Q: What is the target, and where does the binder sit?

A: It is an ArsR family transcriptional regulator from a Candidatus Woesearchaeota archaeon, possibly just one domain. An antibody Fv covers a largely helical site that extends onto strands and loops. All structures and binding changes here come from computation, not measurement.

Q: The target sequence is MSKYKEMILSVLSKTGIKSTNEILEELQKKANKVINWHALYRVLMELQSEGKIERLESKAGFFWKKK

The starting Fv is VH: QVQLPESGPRLVKPSETLSLTCSVSGESISNSDSYWTWIRQHPGKGLEWIGNIYYDGSTKYSPSLKTRLTISIDTSKNQFYLRLNSATAADTAVYYCARGLQRGSEGHYVPLGIDVWGQGTTVTVSS VL: DIVMTQSPLSLPVTPGEPASISCRSSQSLEDSDEFSSVDWYLQKPGQSPQLLIYLISDRASGVPDRFSGSGSGTYFTLKISRVEAEDVGVYYCMQKTSDTSTFGQGTKVEIK

Computed backbone of the complex, before any changes:
């Protein structure tokens, strides 16, 4: 999963937000591979801890944007 | 305020069952945003996770304790329980019950941490 | 079985200075198909543990911003930007997966 960090950053923007499912769908298309939701979520948490993305919480769930 | 007092016998004889109760106040034990956990701490040592029980009654147990361990819930009493069969001196510890938070997101649950802890109860297993 | 190894095990500190505690997982989380996360807990002398950090870097309610968490793969760090006297106690990391939770052995932080 860590090999997908650059790809995740490429599908995110500083102005728009995406849910974990939206990132998952785009990443699976780019990688041509089934990706586990929880494995993606863990890598997103790692990227947040590194200061590269931020998590936004709403009633609809967690969303992500590039910093 | 959520409070989680532990209760049960403080002295247990070897080979007998160690049984503890956690009484939950300030929140319904059936709240789907929470899960319930037991943790222990041996004298002079660190924390050891024992197991979790979830609002749907499902459990997860420490592999080292799984064969002797039962965690159960009684929603009518707002309590959850620890039973550890065949106690030995190695089970002497402070036992904590605690609340973990979880969040639903996109059809998945994400655990958020164990944010409320009981005061702990010392159980001694001695002949 | 996942083992979490903390370093250092004993950390004498001077108030006002930074401190850093690391935690290493025996298994890489990068290749796991199941959920995993790391929390940090503080047990002050004579008290129950309290949550500091969850989901690697999120501070729990009421935790001062001098505490920060980060990490990836097998290596996770808790940092205290300026230690205060009230920060003494034993710090534990905990790795959670969908099936299990595992504490590190603890790091005792005390004033020099």
């Amino acid at each position: 999963m860590s090999k997908y960090k650059e790809m995740i950053l490429s599908v995110l923007s500083k102005t728009g937000i995406k849910s974990t499912n939206e990132i998952l769908e785009e990443l699976q298309k780019k990688a041509n591979k089934v990706i586990n939701w929880h494995a993606l979520y863990r890598v997103l948490m790692e990227l947040q801890s590194e200061g590269k993305i931020e998590r936004l919480e709403s009633k609809a769930g967690f969303f992500w944007k590039k910093k | 305020q959520v409070q989680l007092p532990e209760s049960g016998p403080r002295l247990v004889k070897p080979s007998e069952t160690l049984s503890l109760t956690c009484s939950v106040s300030g929140e319904s034990i059936s709240n789907s945003d929470s899960y319930w956990t037991w943790i222990r701490q041996h004298p002079g040592k660190g924390l050891e996770w024992i197991g979790n029980i979830y609002y749907d009654g499902s459990t997860k147990y420490s592999p080292s304790l799984k064969t002797r361990l039962t965690i159960s819930i009684d929603t009518s009493k707002n309590q959850f329980y620890l039973r550890l069969n065949s106690a030995t001196a190695a089970d002497t510890a402070v036992y904590y019950c605690a609340r973990g938070l979880q969040r639903g997101s996109e059809g998945h649950y994400v655990p958020l941490g164990i944010d409320v802890w009981g005061q702990g109860t010392t159980v001694t297993v001695s002949s | 079985d996942i083992v979490m190894t903390q370093s250092p095990l004993s950390l004498p500190v001077t108030p006002g200075e930074p401190a850093s505690i690391s935690c290493r997982s025996s298994q890489s989380l990068e290749d796991s198909d199941e959920f995993s996360s790391v929390d940090w807990y503080l047990q002050k002398p004579g008290q129950s543990p309290q949550l500091l950090i969850y989901l690697i870097s999120d501070r729990a309610s009421g935790v001062p911003d001098r505490f920060s968490g980060s990490g990836s793969g097998t290596y996770f760090t808790l940092k205290i930007s300026r230690v205060e006297a009230e920060d003494v106690g034993v710090y534990y990391c905990m790795q959670k997966t969908s099936d299990t939770s595992t504490f590190g052995q603890g790091t005792k932080v005390e004033i020099k």

How are residues labelled?

A: H: and L: mark the heavy and light chains, numbered sequentially rather than by an antibody scheme. Unprefixed residues are the target's. Each trial modifies the incumbent, the best design so far.

Q: What comes of H: valine 110 to phenylalanine, L: glutamate 30 to leucine and L: serine 57 to threonine?

A: In CDR-H3, H:Val110 packs against Trp37, Tyr41 and Phe62. L:Glu30 hydrogen-bonds to Met1, Ser2 and Arg42, and L:Ser57 to Gln48. Predicted affinity falls sharply, and no reliable pose emerges. Crowding or lost hydrogen bonds could be responsible.

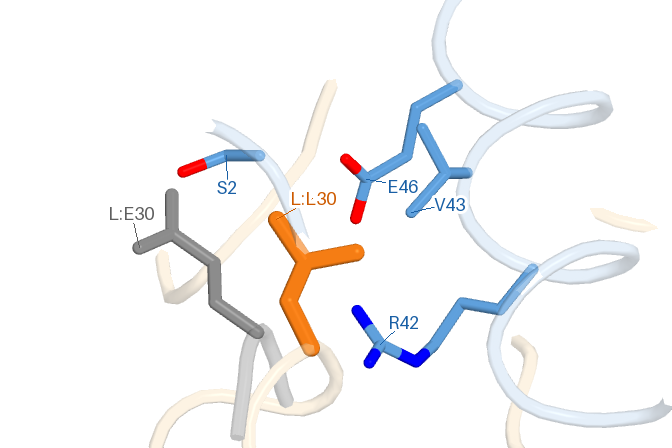
L: glutamate 30 to leucine, overlaid on the incumbent's pose near Ser2 and Arg42, with the old side chain gray, the new orange and target residues blue. Only one of the repeated predictions is pictured each time, with dashes for its possible hydrogen bonds; the text follows the consensus of the predictions, so the two can differ.

Q: And H: valine 110 to alanine alone?

A: This shortens the side chain meeting those three aromatics. Predicted affinity falls, leaving the pose uncertain. Alanine is probably too small to fill the space.

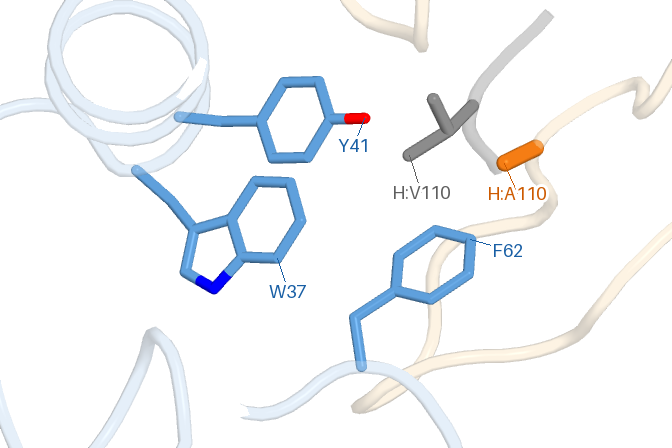
H: valine 110 to alanine, beside Trp37, Tyr41 and Phe62.

Q: What about H: arginine 103 to phenylalanine, L: leucine 55 to isoleucine and L: isoleucine 56 to asparagine?

A: H:Arg103 forms a salt bridge with Glu57 and rests on Phe62. Both CDR-L2 residues touch Met45, with L:Ile56 also reaching Glu46 and Ser49. Predicted affinity falls steeply, without a dependable pose. Losing both a charge pair and a nonpolar contact may explain it.

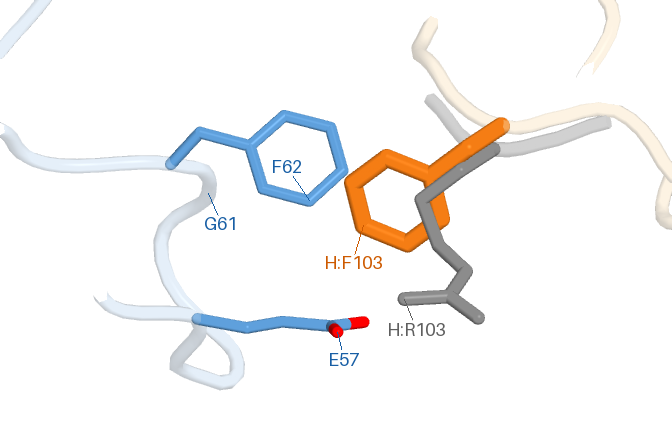
H: arginine 103 to phenylalanine, overlaid on the incumbent's pose near Glu57 and Phe62.

Q: And L: leucine 55 to isoleucine by itself?

A: The leucine lies against Met45. Predicted affinity falls. Isoleucine keeps that contact and adds Tyr41, so contacts do not explain the loss; branching nearer the backbone may fit poorly.

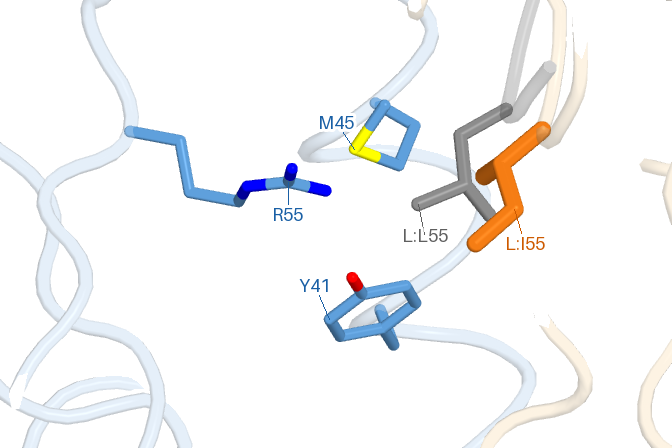
L: leucine 55 to isoleucine, beside Tyr41 and Met45.

Q: What does L: aspartate 33 to glycine do?

A: This CDR-L1 aspartate touches Asn36. Predicted affinity rises, making a new incumbent. Glycine's backbone hydrogen-bonds to Asn36, while Arg42 trades bonds with L:Leu29 and L:Glu30 for contacts with the framework's L:Gly73 and L:Phe76. Flexibility may let the loop resettle.

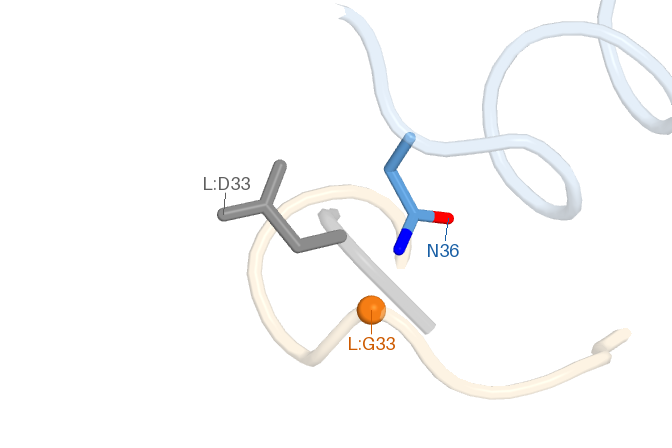
L: aspartate 33 to glycine, beside Asn36.

Q: How about H: tyrosine 55 to histidine, L: glycine 33 to aspartate and L: serine 36 to threonine?

A: H:Tyr55 has no lasting contact, L:Gly33 bonds to Asn36, and L:Ser36 to Arg42. Together these make predicted affinity fall. Histidine stays clear of the target, aspartate merely packs on Asn36, and threonine grazes Arg42 and Met45. The two missing hydrogen bonds may contribute.

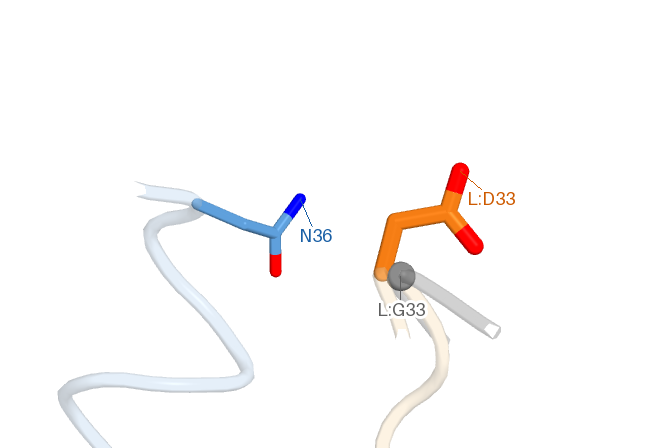
L: glycine 33 to aspartate, beside Asn36.

Q: Take H: arginine 103 to leucine, L: serine 37 to leucine and L: aspartate 58 to serine.

A: H:Arg103 pairs with Glu57, L:Ser37 touches Met45, and L:Asp58 binds Gln48 and Arg55. A large fall in predicted affinity follows, with no trustworthy pose. Removing two salt bridges is a plausible cause.

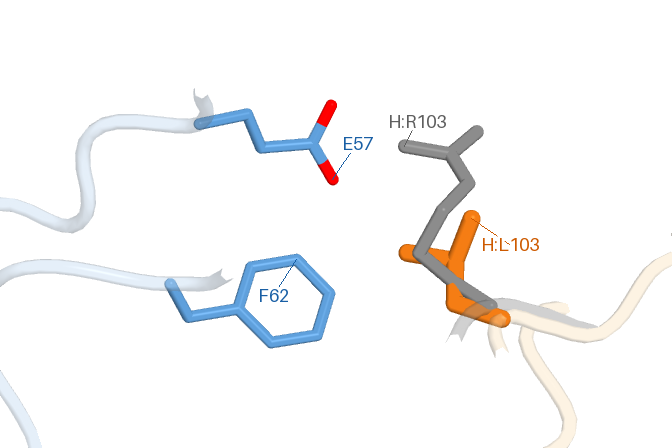
H: arginine 103 to leucine, overlaid on the incumbent's pose near Glu57 and Phe62.

Q: What of L: serine 36 to threonine, L: valine 38 to isoleucine and L: leucine 55 to glycine?

A: L:Ser36 bonds to Arg42, L:Val38 has no stable contact, and L:Leu55 meets Met45. Predicted affinity rises, and all three enter the incumbent. Threonine keeps the bond, isoleucine stays off the target, and glycine only brushes Met45. CDR-H3 gains contacts with Trp37 and His38, although bonds to Asn36 and Gln48 go. The Fv may seat differently, but no single substitution can be credited.

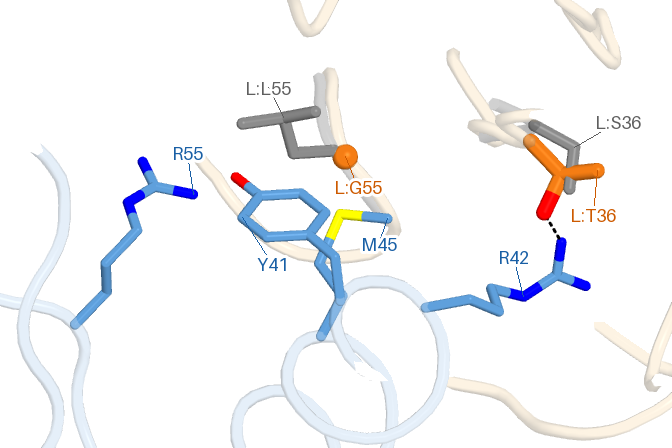
L: serine 36 to threonine and L: leucine 55 to glycine, near Arg42 and Met45.

Q: And H: histidine 108 to asparagine, L: glutamate 30 to phenylalanine and L: glycine 55 to methionine?

A: H:His108 lies against Trp37 and His38, L:Glu30 against Met1, and L:Gly55 just reaches Met45. Predicted affinity falls heavily, and the pose is unresolved. Lost ring packing or added bulk could be the cause.

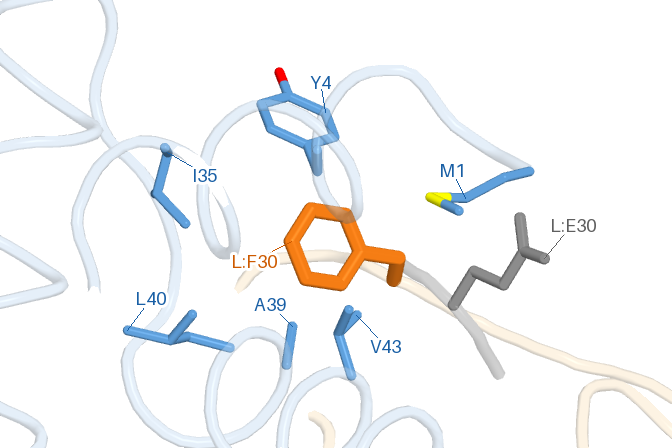
L: glutamate 30 to phenylalanine, near Met1, Tyr4 and Ile35.

Q: What follows H: glycine 104 to tyrosine, L: glycine 33 to aspartate and L: serine 98 to aspartate?

A: Of these, only L:Gly33 reaches the target, grazing Asn36. Predicted affinity rises, so the incumbent takes all three. Tyrosine skims Gly61, L:Asp33 makes a backbone hydrogen bond to His38, and L:Asp98 has no steady partner. Added negative charge may suit this lysine-rich target, though the best residue at L:33 seems to depend on context.

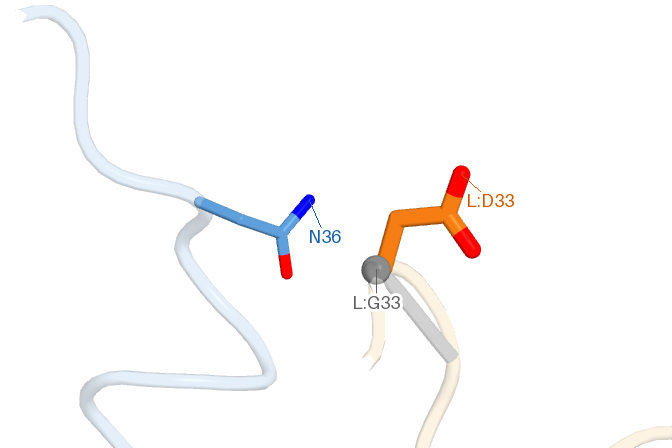
L: glycine 33 to aspartate, with Asn36.

Q: And L: tyrosine 54 to arginine?

A: This framework tyrosine lightly touches Arg55. Predicted affinity falls. The arginine finds no partner, and L:Phe35 loses Met45. Repulsion from Arg55 is one possibility.

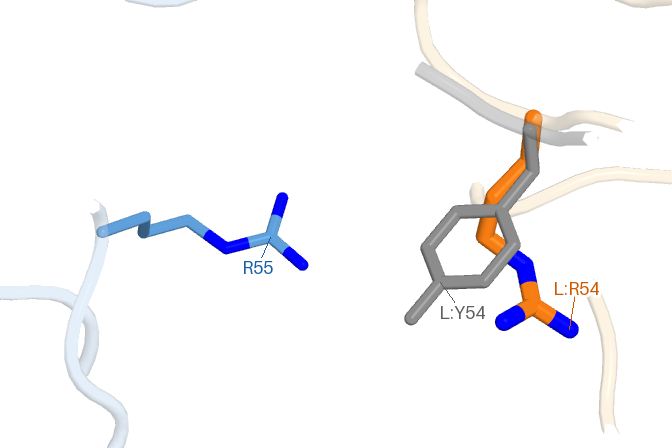
L: tyrosine 54 to arginine, near Arg55.

Q: What about H: arginine 103 to lysine?

A: The arginine now pairs with Glu57, packs on Phe62 and bonds to the Ser58 backbone. Here predicted affinity falls. Lysine keeps all three and adds Gly61, but light-chain contacts with Met1 and Met45 lapse. Arginine's broad, flat tip may hold the arrangement better than charge alone.

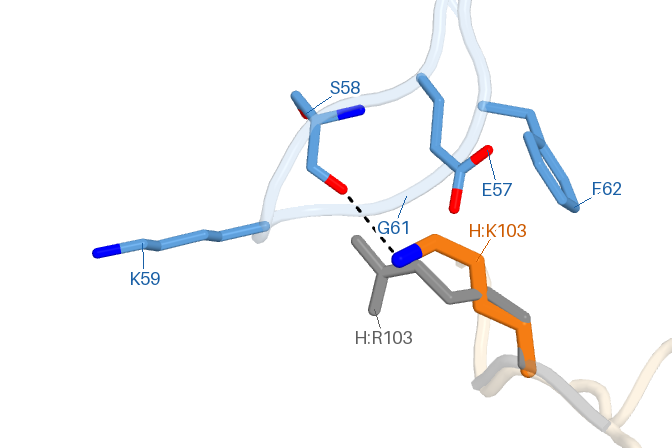
H: arginine 103 to lysine, near Glu57, Ser58 and Phe62.

Q: Consider L: serine 32 to glycine, L: aspartate 33 to threonine and L: isoleucine 56 to valine.

A: L:Ser32 skims Asn36, His38 and Ala39, L:Asp33 bonds to His38, and L:Ile56 spans Met45, Glu46 and Ser49. Predicted affinity falls markedly. Glycine and threonine lose contact, valine retains only Met45, and bonds to Met1 disappear. The light chain's grip probably loosens, despite a few gains elsewhere.

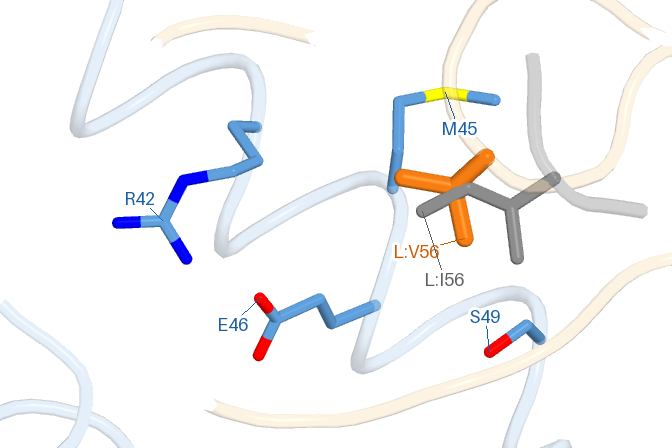
L: isoleucine 56 to valine, near Met45, Glu46 and Ser49.

Q: And H: arginine 103 to asparagine?

A: The arginine engages Glu57, Ser58 and Phe62. The fall in predicted affinity is large, exceeding that with lysine. Asparagine keeps only Phe62, suggesting that length and positive charge both matter.

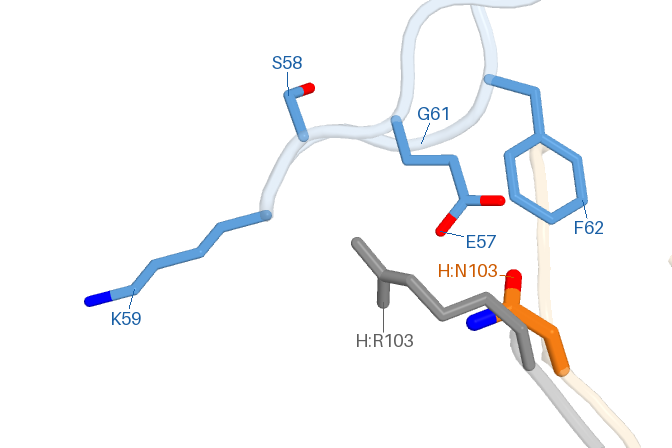
H: arginine 103 to asparagine, near Glu57, Ser58 and Phe62.

Q: How do L: leucine 29 to tyrosine, L: threonine 36 to serine and L: aspartate 99 to tyrosine fare?

A: Only L:Thr36 has a steady contact, its bond to Arg42. Predicted affinity falls a long way. Serine preserves the bond, L:Tyr29 brushes Arg42, and L:Tyr99 has no partner. Contacts with Met1 and Met45 lapse elsewhere, but hardly explain so large a change.

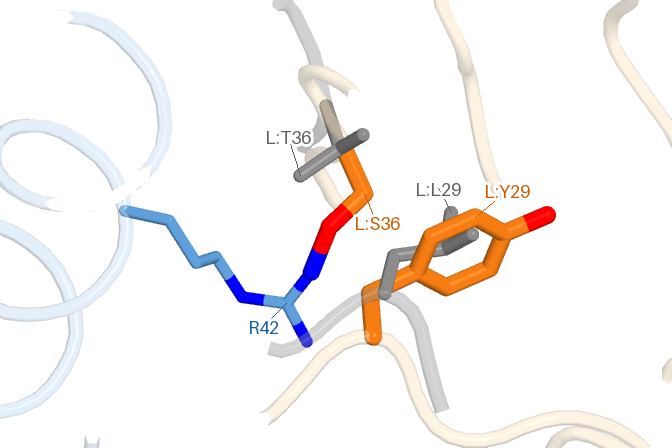
L: threonine 36 to serine and L: leucine 29 to tyrosine, beside Arg42.

Q: What about H: leucine 112 to isoleucine, L: aspartate 31 to leucine and L: serine 37 to alanine?

A: H:Leu112 packs against Phe62, L:Asp31 bonds to the Met1 backbone, and L:Ser37 grazes Arg42 and Met45. Predicted affinity falls sharply. L:Leu31 reaches Tyr4, Ile35, Ala39 and Val43, but the other two lose contact, and bonds to Met1 and Arg42 vanish. The new hydrophobic packing apparently cannot compensate.

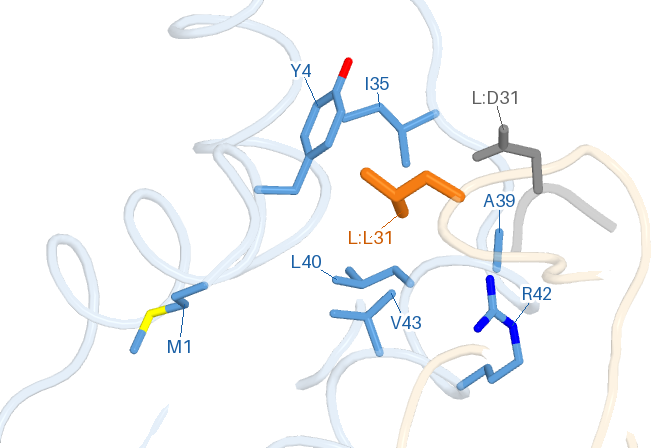
L: aspartate 31 to leucine, near Met1, Tyr4, Ile35, Ala39 and Val43.

Q: And H: arginine 103 to asparagine, H: serine 105 to glycine and L: glutamine 95 to glycine?

A: H:Arg103 holds Glu57, Ser58 and Phe62, H:Ser105 bonds to the Phe62 backbone, and L:Gln95 brushes Arg42. Predicted affinity falls, though less than with asparagine alone. Asparagine again retains only Phe62, H:Gly105 skims Gly61, and L:Gly95 loses touch. H:Glu106 gains Trp37 and Gly61, so a more flexible loop may partly compensate.

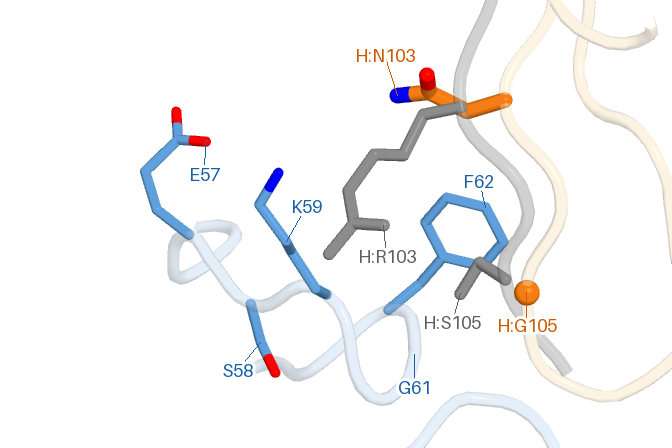
H: arginine 103 to asparagine and H: serine 105 to glycine, near Glu57, Gly61 and Phe62.

Q: What about H: arginine 103 to lysine, H: histidine 108 to tyrosine and L: serine 32 to threonine?

A: H:Arg103 pairs with Glu57, H:His108 meets Trp37 and His38, and L:Ser32 skims Asn36, His38 and Ala39. Predicted affinity falls steeply. Lysine and tyrosine keep their predecessors' partners, threonine grazes only Ala39, and contacts with Met1 and Met45 go. Since lysine alone costs less, one or both of the other substitutions probably add to the loss.

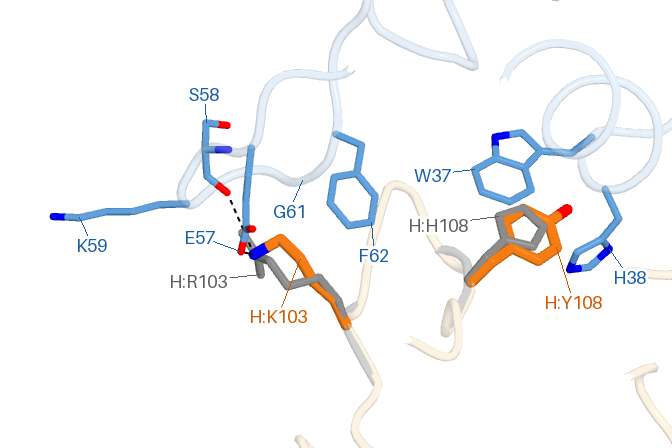
H: arginine 103 to lysine and H: histidine 108 to tyrosine, near Glu57, Phe62, Trp37 and His38.

Q: Which design is best overall?

A: The incumbent that gained H:Tyr104 and L:Asp98. It also carries L:Thr36, L:Ile38 and L:Gly55, with L:Asp33 restored. Its predicted affinity is far above the start's, and its modelled interface is confident.

Its sequence is VH: QVQLPESGPRLVKPSETLSLTCSVSGESISNSDSYWTWIRQHPGKGLEWIGNIYYDGSTKYSPSLKTRLTISIDTSKNQFYLRLNSATAADTAVYYCARGLQRYSEGHYVPLGIDVWGQGTTVTVSS VL: DIVMTQSPLSLPVTPGEPASISCRSSQSLEDSDEFTSIDWYLQKPGQSPQLLIYGISDRASGVPDRFSGSGSGTYFTLKISRVEAEDVGVYYCMQKTDDTSTFGQGTKVEIK

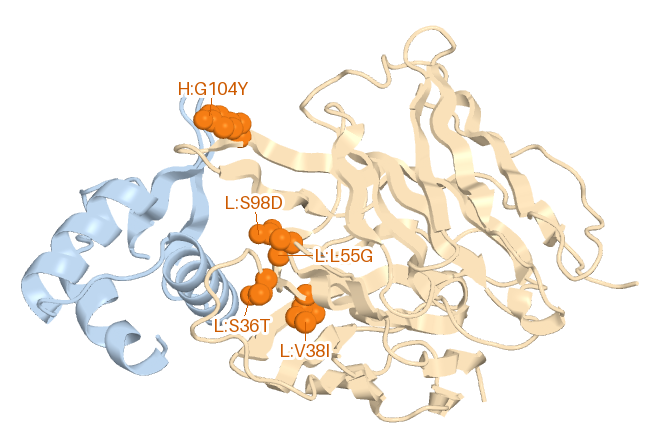
The final complex, with the target pale blue, the binder pale orange and side chains that differ from the start as orange spheres.

Q: What does this target want from a binder?

A: In CDR-H3, the predictions favor arginine at H:103 against Glu57 and Phe62, and valine at H:110 among Trp37, Tyr41 and Phe62. The best design also keeps H:Ser105 and H:Leu112 on Phe62, H:His108 on Trp37 and His38, and H:Glu106 hydrogen-bonding to Ser19, Thr20 and Asn21.

On the light chain, the favored pattern has acidic L:Glu30 and L:Asp31 at the target's amino terminus, a hydroxyl at L:36 for Arg42, nonpolar L:Phe35 and L:Ile56 on Met45, and L:Asp58 paired with Arg55. Support for these comes from modelled contacts and combined substitutions, so it is less direct.

The predictions argue against replacing H:Arg103, even with lysine, shrinking H:Val110, or placing isoleucine at L:55 or arginine at L:54. Combinations that swap CDR-L1's acidic residues for hydrophobic ones are also disfavored, even when they add packing.